# Substitutions in a minibinder against a Vibrio protein-tyrosine-phosphatase

A helical tryptophan, with a phenylalanine and a second tryptophan nearby, marked the binding site on this Vibrio protein-tyrosine-phosphatase. All structures and binding outcomes here were computed, and none was measured in an assay.

Target sequence: MFNRILVVCSGNICRSPLAKILFEKHLPSKQVDSAGLYVASNQLTNRCAHPSAIQVANTVQLDLSNHRAKQISPDLVEASDLILVMSHQHAEEIHLSVKGARSKTLLIGQWLGIGEIEDPICGDAVKFAECFATLEKCVLSWKKRIEVN

Starting 68-residue minibinder: QLVSAEEILAALDRAAAQVEMSPSDRQFFRRFRALFKADPEQTMPREELRRLMRFFSPEFFEAFMRHF

Predicted complex (target, then binder):
Amino acid sequence: MFNRILVVCSGNICRSPLAKILFEKHLPSKQVDSAGLYVASNQLTNRCAHPSAIQVANTVQLDLSNHRAKQISPDLVEASDLILVMSHQHAEEIHLSVKGARSKTLLIGQWLGIGEIEDPICGDAVKFAECFATLEKCVLSWKKRIEVN
Amino acid sequence: QLVSAEEILAALDRAAAQVEMSPSDRQFFRRFRALFKADPEQTMPREELRRLMRFFSPEFFEAFMRHF
């Protein structure tokens, strides 16, 4: 039921790339992808992950160097069974911007009562490490529910 | 107010008995049901549940939320 997972943030350079590799680490049988709501509008198409996201992933031997930012699209939504967003605002915006996404969308922090994963883009290495740790807790809460589904 | 997985599952089944769902809403219903069934001890604040359920049709939403 939950074999193909799409993780979504605004820019697809900080939070969703980190969430994607954490899902791949903890749920290797699942197909995981990532996208952003405001990639094209912020001129981020094909950009690498943020240097600090690459750095924090490297500390645990996870490689983000091949990541390229992409805009969420109807094709990506159709190719997914579950869409995970970083905030309630993201959930509302995805509902308005991509037809068919509503029925597949939940918060990545849904089961931990985390209503927003704050964007670390303006922060330092500590902020990126905190974001990464929070995302991993969220991924583990999802693993509990979807690993065998 | 926290709502239990048992209460959510019962309300989902009652609403589904009362209201015809579109194919899209039926897919979302099956996903929701599976997620709450996977963790019977899960609780959720009522306002968070309201936000989640707003994406169903208004008729289904009202039938579901009537019990909360």

Met1, Phe2 and all residues numbered above 80 belong to the target; the others named belong to the binder. Each round altered the running best and was compared with it.

## Round 1: arginine 31 to proline, phenylalanine 36 to tryptophan

On the binder's second helix, Arg31 touched Phe2 and hydrogen-bonded to the Asp81 backbone, while Phe36 met Trp111. The variant was predicted to bind worse. The pose shifted, with Pro31 against Met1 and Phe2 and Trp36 still on Trp111. Proline, lacking a backbone hydrogen-bond donor, may have distorted the helix.

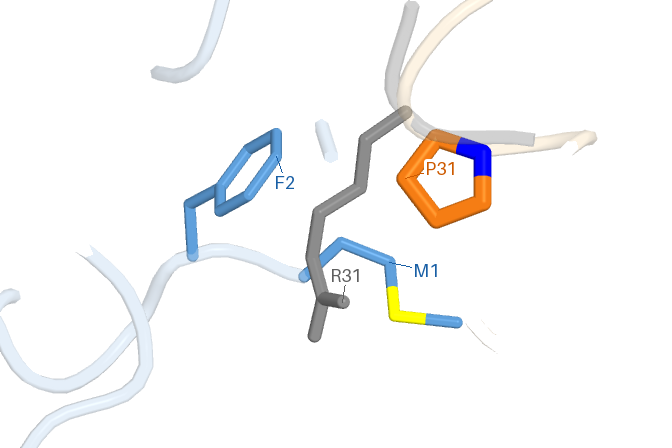
Arginine 31 to proline near Met1 and Phe2, with the old binder overlaid on the new pose (old side chain gray, new orange, target blue). Throughout, dashed lines are the polar contacts of just the one model drawn; only those that persist from model to model count as bonds in the text.

## Round 2: arginine 31 to isoleucine, phenylalanine 55 to asparagine

Arg31 also lay near the positive Lys104, and Phe55, on the third helix, rested against Arg102. A predicted gain made this pair the running best. Ile31 fitted against Phe2 and Lys104, and Asn55 hydrogen-bonded to Arg102. Relief of charge repulsion, the new polar contact or both could have helped.

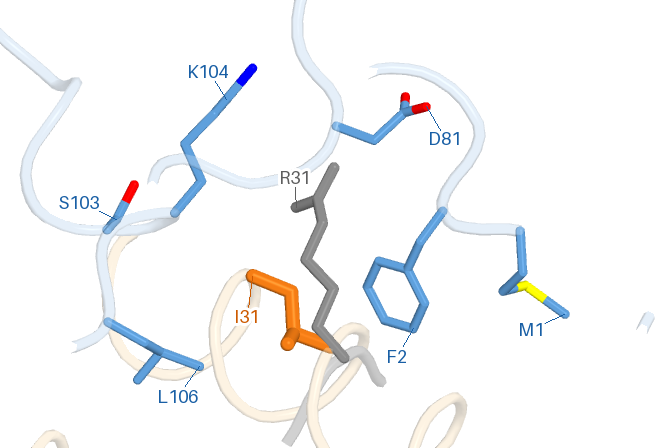
Arginine 31 to isoleucine beside Phe2, Asp81 and Lys104.

## Round 3: arginine 51 to glycine, leucine 52 to proline, asparagine 55 to serine

Along the third helix, Arg51 grazed Gln110 and Gly113, Leu52 met Gln110 and Trp111, and Asn55 bonded to Arg102. Predicted binding was essentially unchanged, so the running best stayed. All three replacements made only faint contact, but Leu35 and Phe36 regained Trp142 and Trp111 respectively, perhaps compensating.

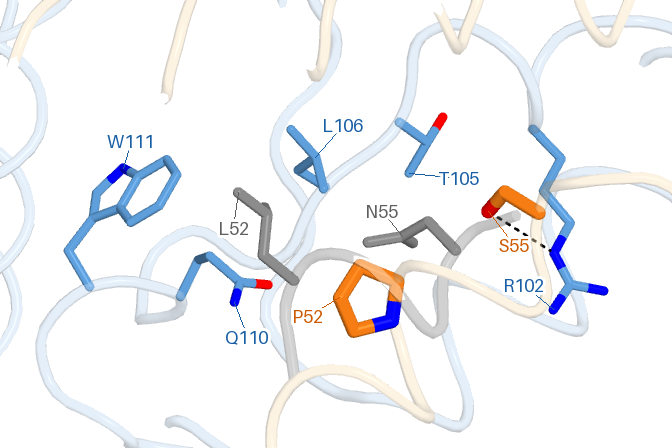
Asparagine 55 to serine and leucine 52 to proline near Arg102, Leu106 and Gln110.

## Round 4: phenylalanine 28 to tyrosine, isoleucine 31 to leucine, leucine 52 to isoleucine

Phe28, on the second helix, touched Arg102, Ser103 and Leu106; Ile31 met Phe2 and Lys104; Leu52 met Gln110 and Trp111. The modelled interaction got much weaker. Tyr28 hydrogen-bonded to the Arg102 backbone, but Leu31 lost Lys104 and Ile52 lost Trp111. Branching may have mattered even between side chains of equal size.

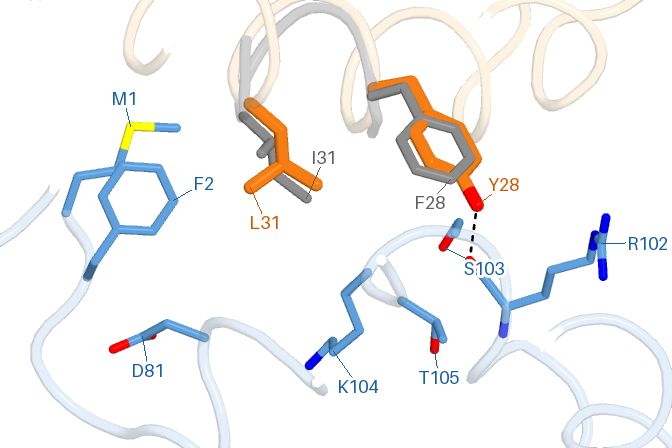
Phenylalanine 28 to tyrosine and isoleucine 31 to leucine near Phe2, Arg102 and Lys104.

## Round 5: isoleucine 31 to valine, leucine 52 to arginine

Ile31 spanned Phe2 and Lys104, while Leu52 leaned on Gln110 and Trp111. A large predicted loss followed. The binder docked differently, with Val31 among Phe2, Trp111 and Trp142 and Arg52 hydrogen-bonded to Ser103. These contacts apparently could not replace the earlier arrangement.

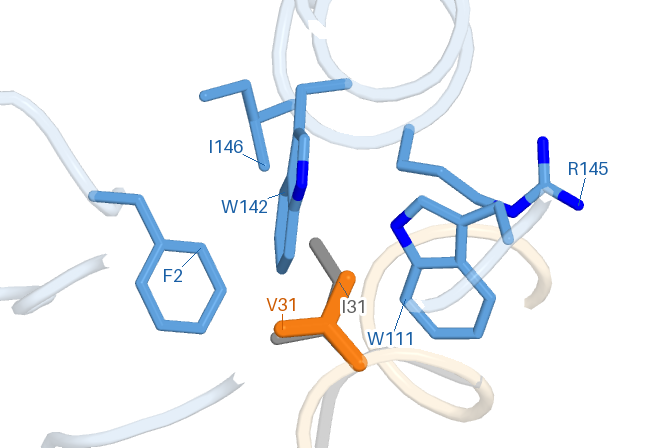
Isoleucine 31 to valine near Phe2, Trp111 and Trp142, with the old binder overlaid on the new pose.

## Round 6: glutamine 27 to arginine, phenylalanine 68 to valine

Gln27, on the second helix, lay against Ser103 and Lys104; the terminal Phe68 had no lasting target contact. The pair was computed to be favorable and was carried forward. Arg27 kept both contacts despite the like charge of Lys104, and Val68 remained unengaged. Packing against Trp111, Trp142 and Arg145 returned elsewhere as other contacts lapsed, but the substituted residues offered no direct explanation.

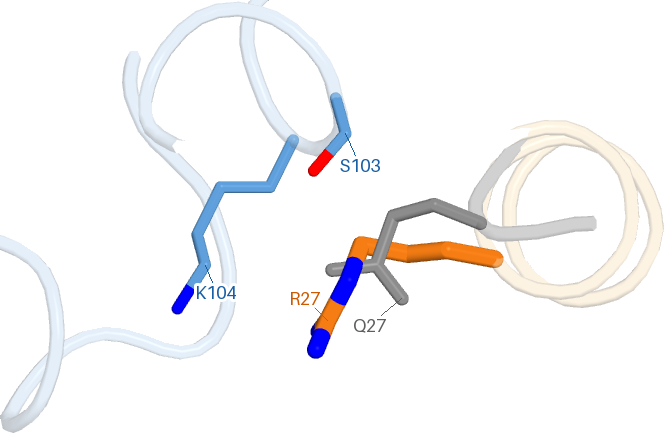
Glutamine 27 to arginine beside Ser103 and Lys104.

## Round 7: arginine 27 to histidine, phenylalanine 32 to lysine, leucine 52 to glutamine

Arg27 touched Ser103 and Lys104, second-helix Phe32 covered Leu106, and Leu52 brushed Leu106 and Gln110. This variant was expected to be a far weaker binder. It could not be placed reliably on the target, possibly because two polar replacements disrupted hydrophobic packing around Leu106.

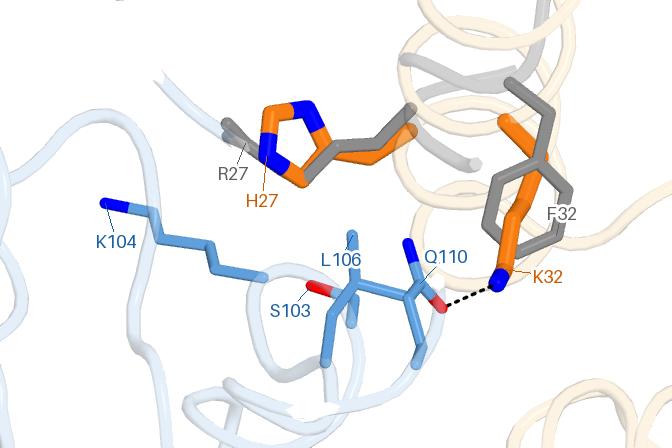
Arginine 27 to histidine and phenylalanine 32 to lysine near Ser103, Lys104 and Leu106.

## Round 8: arginine 27 to histidine, phenylalanine 28 to histidine, leucine 52 to tyrosine

Arg27 and Phe28 lined the target loop from Arg102 to Lys104, while Leu52 skimmed Leu106 and Gln110. The trio was computed to be strongly unfavorable. No dependable pose emerged; a more polar ring at 28 or crowding at 52 might have contributed.

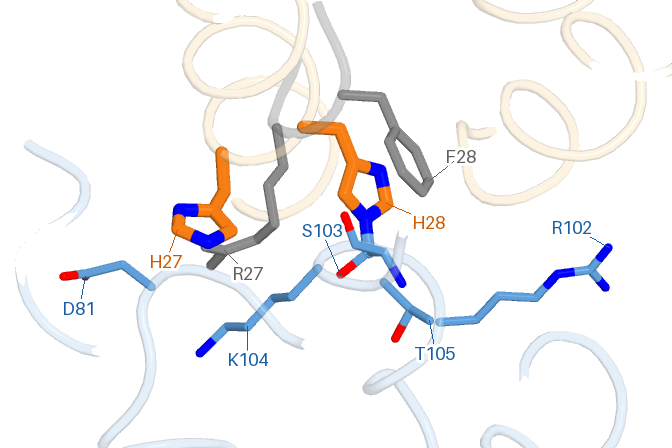
Phenylalanine 28 and arginine 27, each to histidine, near Arg102, Ser103 and Lys104.

## Round 9: aspartate 39 to valine, glutamate 48 to serine, arginine 51 to phenylalanine

Loop residue Asp39 formed salt bridges with Lys144 and Arg145. On the third helix, Glu48 hydrogen-bonded to Gln110 and Arg51 touched His88. The modelled interaction held about level, and the substitutions were not kept. Val39 rested on Arg145, Ser48 disengaged and Phe51 retained His88. The lost polar contacts seemed dispensable, or were offset by packing.

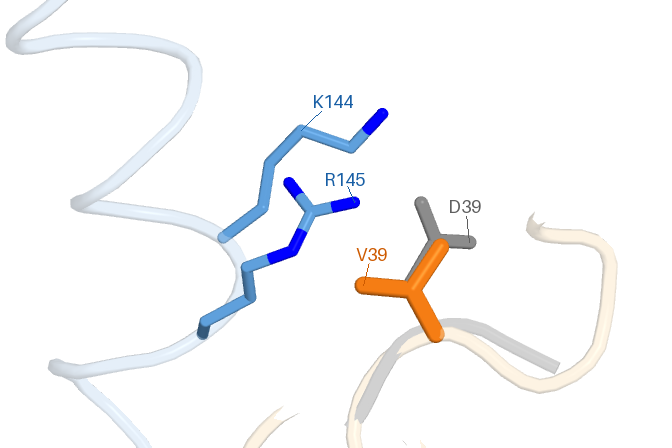
Aspartate 39 to valine beside Lys144 and Arg145.

## Round 10: phenylalanine 32 to aspartate, aspartate 39 to alanine

Phe32 sat on Leu106, and Asp39 paired with Lys144 and Arg145. The design was predicted to bind far worse, and its placement was uncertain. Since round 9 had tolerated losing those salt bridges, a charge at hydrophobic position 32 was the likelier cause.

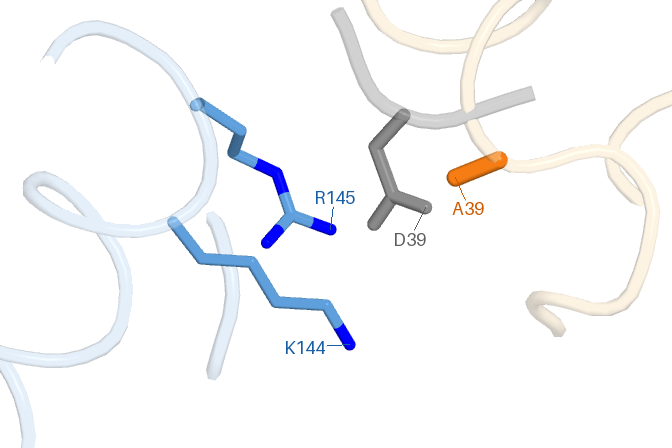
Aspartate 39 to alanine beside Lys144 and Arg145.

## Round 11: arginine 27 to tyrosine, phenylalanine 28 to tyrosine, isoleucine 31 to alanine

Arg27 met Ser103 and Lys104, Phe28 met Arg102 and Ser103, and Ile31 met Phe2 and Lys104. The modelled interaction got stronger, giving a new running best. Tyr27 added a hydrogen bond to the Asp81 backbone, Tyr28 bonded to Arg102 and the Thr105 backbone, and Ala31 kept only Phe2. The new bonds and the removal of a positive charge near Lys104 plausibly outweighed the lost packing.

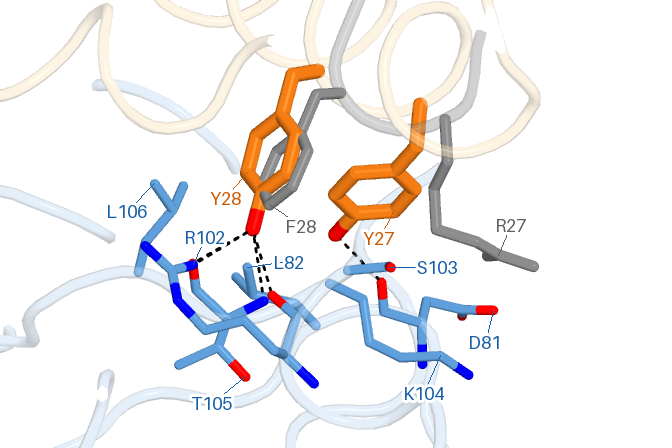
Phenylalanine 28 and arginine 27, each to tyrosine, near Asp81, Arg102 and Thr105.

## Round 12: alanine 31 to leucine, leucine 35 to phenylalanine

Ala31 touched Phe2, and one helical turn along, Leu35 nestled among Phe2, Trp111, Trp142 and Arg145. The predicted loss was large, with no trustworthy pose. Phenylalanine may have overfilled the aromatic pocket, though Leu31 had also featured in the round 4 loss.

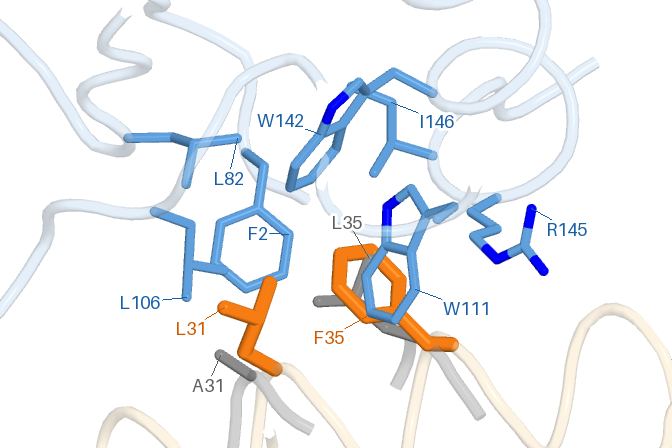
Leucine 35 to phenylalanine and alanine 31 to leucine near Phe2, Trp111 and Trp142.

## Round 13: alanine 31 to serine, arginine 51 to tyrosine

Ala31 lay against Phe2, and Arg51 against His88. The result was expected to be a much weaker binder. Ser31 still reached Phe2, Tyr51 only grazed His88, and Tyr28 lost one hydrogen bond to Arg102. A hydroxyl may have suited Phe2 poorly, but these small changes did not fully explain the loss.

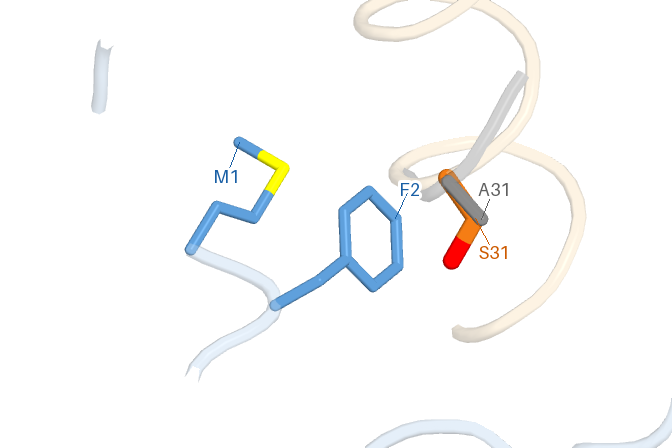
Alanine 31 to serine beside Met1 and Phe2.

## Round 14: tyrosine 28 to proline, leucine 52 to phenylalanine

Tyr28 bonded to Arg102 and Thr105 and touched Ser103 and Leu106; Leu52 met Gln110. This pair was computed to be highly unfavorable, and the pose was unresolved. Proline removed the ring and hydroxyl and probably strained the helix, although added bulk at 52 could also have hurt.

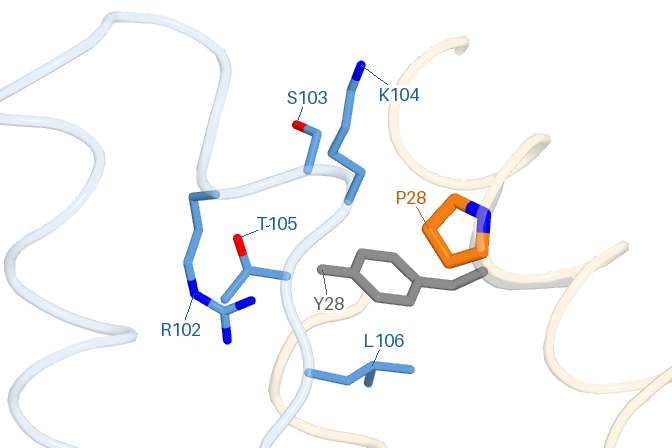
Tyrosine 28 to proline near Arg102, Thr105 and Leu106, with the variant overlaid on the earlier pose.

## Round 15: tyrosine 28 to phenylalanine, alanine 31 to isoleucine, phenylalanine 32 to leucine

Tyr28 hydrogen-bonded to Arg102 and Thr105, Ala31 touched Phe2, and Phe32 covered Leu106. Predicted to bind better, the variant became the running best. Phe28 kept Ser103 and Leu106, Ile31 added Lys104, and Leu32 just brushed Leu106. Asn55 traded its bond to the Arg102 side chain for bonds to the Arg102 and Thr105 backbones, seemingly taking over the role of Tyr28.

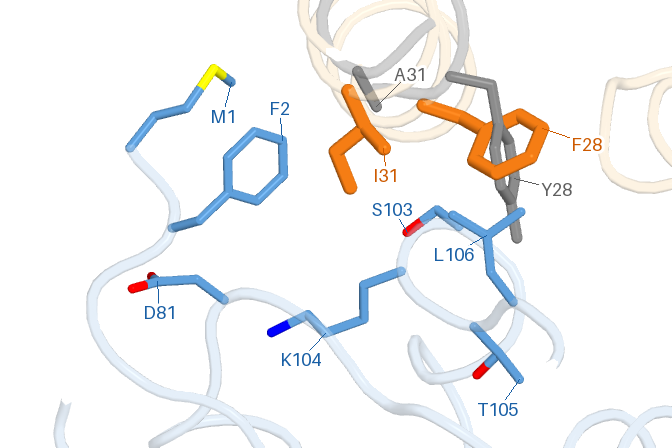
Tyrosine 28 to phenylalanine and alanine 31 to isoleucine near Phe2, Lys104 and Leu106.

## Round 16: glutamine 42 to phenylalanine, phenylalanine 56 to proline

Both positions lay in loops: Gln42 touched Trp111 and hydrogen-bonded to Arg145, while Phe56 had no persistent target contact. A predicted loss left the running best in place. Phe42 kept Trp111 but lost the hydrogen bond, a possible cause. Pro56 stayed off the target, though it might have altered its loop.

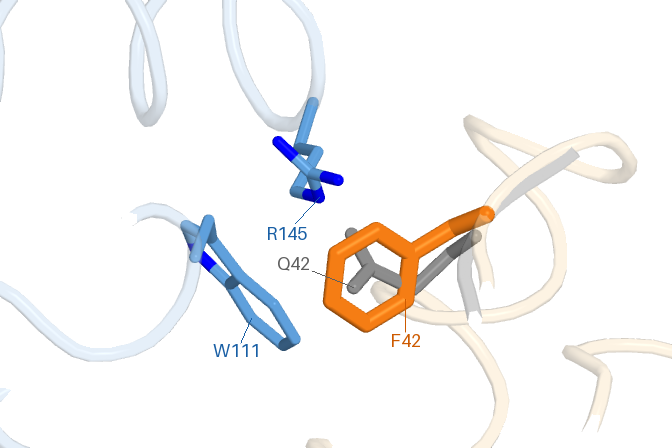
Glutamine 42 to phenylalanine beside Trp111 and Arg145.

## What the predictions favored

The best design overall came from round 15 and was predicted to bind far better than the start. It differed by Tyr27, Ile31, Leu32, Asn55 and Val68.

Final sequence: QLVSAEEILAALDRAAAQVEMSPSDRYFFRILRALFKADPEQTMPREELRRLMRNFSPEFFEAFMRHV

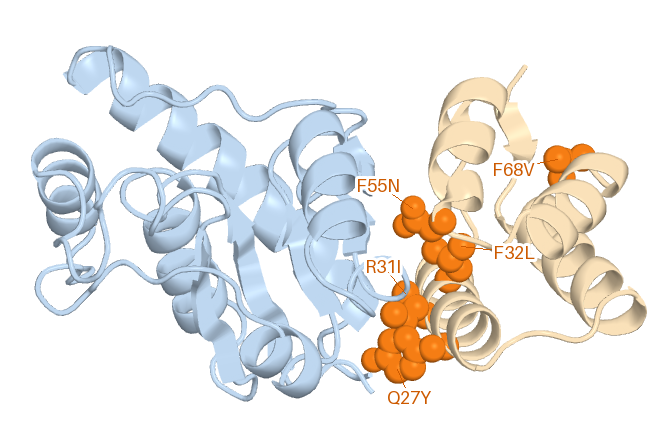
The final complex, with the target pale blue, the binder pale orange and side chains differing from the start as orange spheres.

Substitutions always came in groups, so single-position preferences remained inferences. The predictions favored a hydrophobic face on the second helix: Phe28 on Leu106, Ile31 across Phe2 and Lys104, a nonpolar residue at 32, Leu35 in the aromatic pocket and Phe36 on Trp111. Around it they favored neutral hydrogen-bonding side chains, with Tyr27 and Asn55 reaching target backbone and Gln42 reaching Arg145. The charges at 39, 48 and 51 appeared replaceable.

The choices to avoid, going by predicted losses, were proline in the second helix, histidine at 27 or 28, charge at 32, and phenylalanine at 35 or 42. Position 31 accepted alanine alongside two tyrosines, whereas leucine, valine and serine appeared only in much weaker modelled binders. Leucine was the safest choice at 52, where every replacement except proline accompanied a large predicted loss.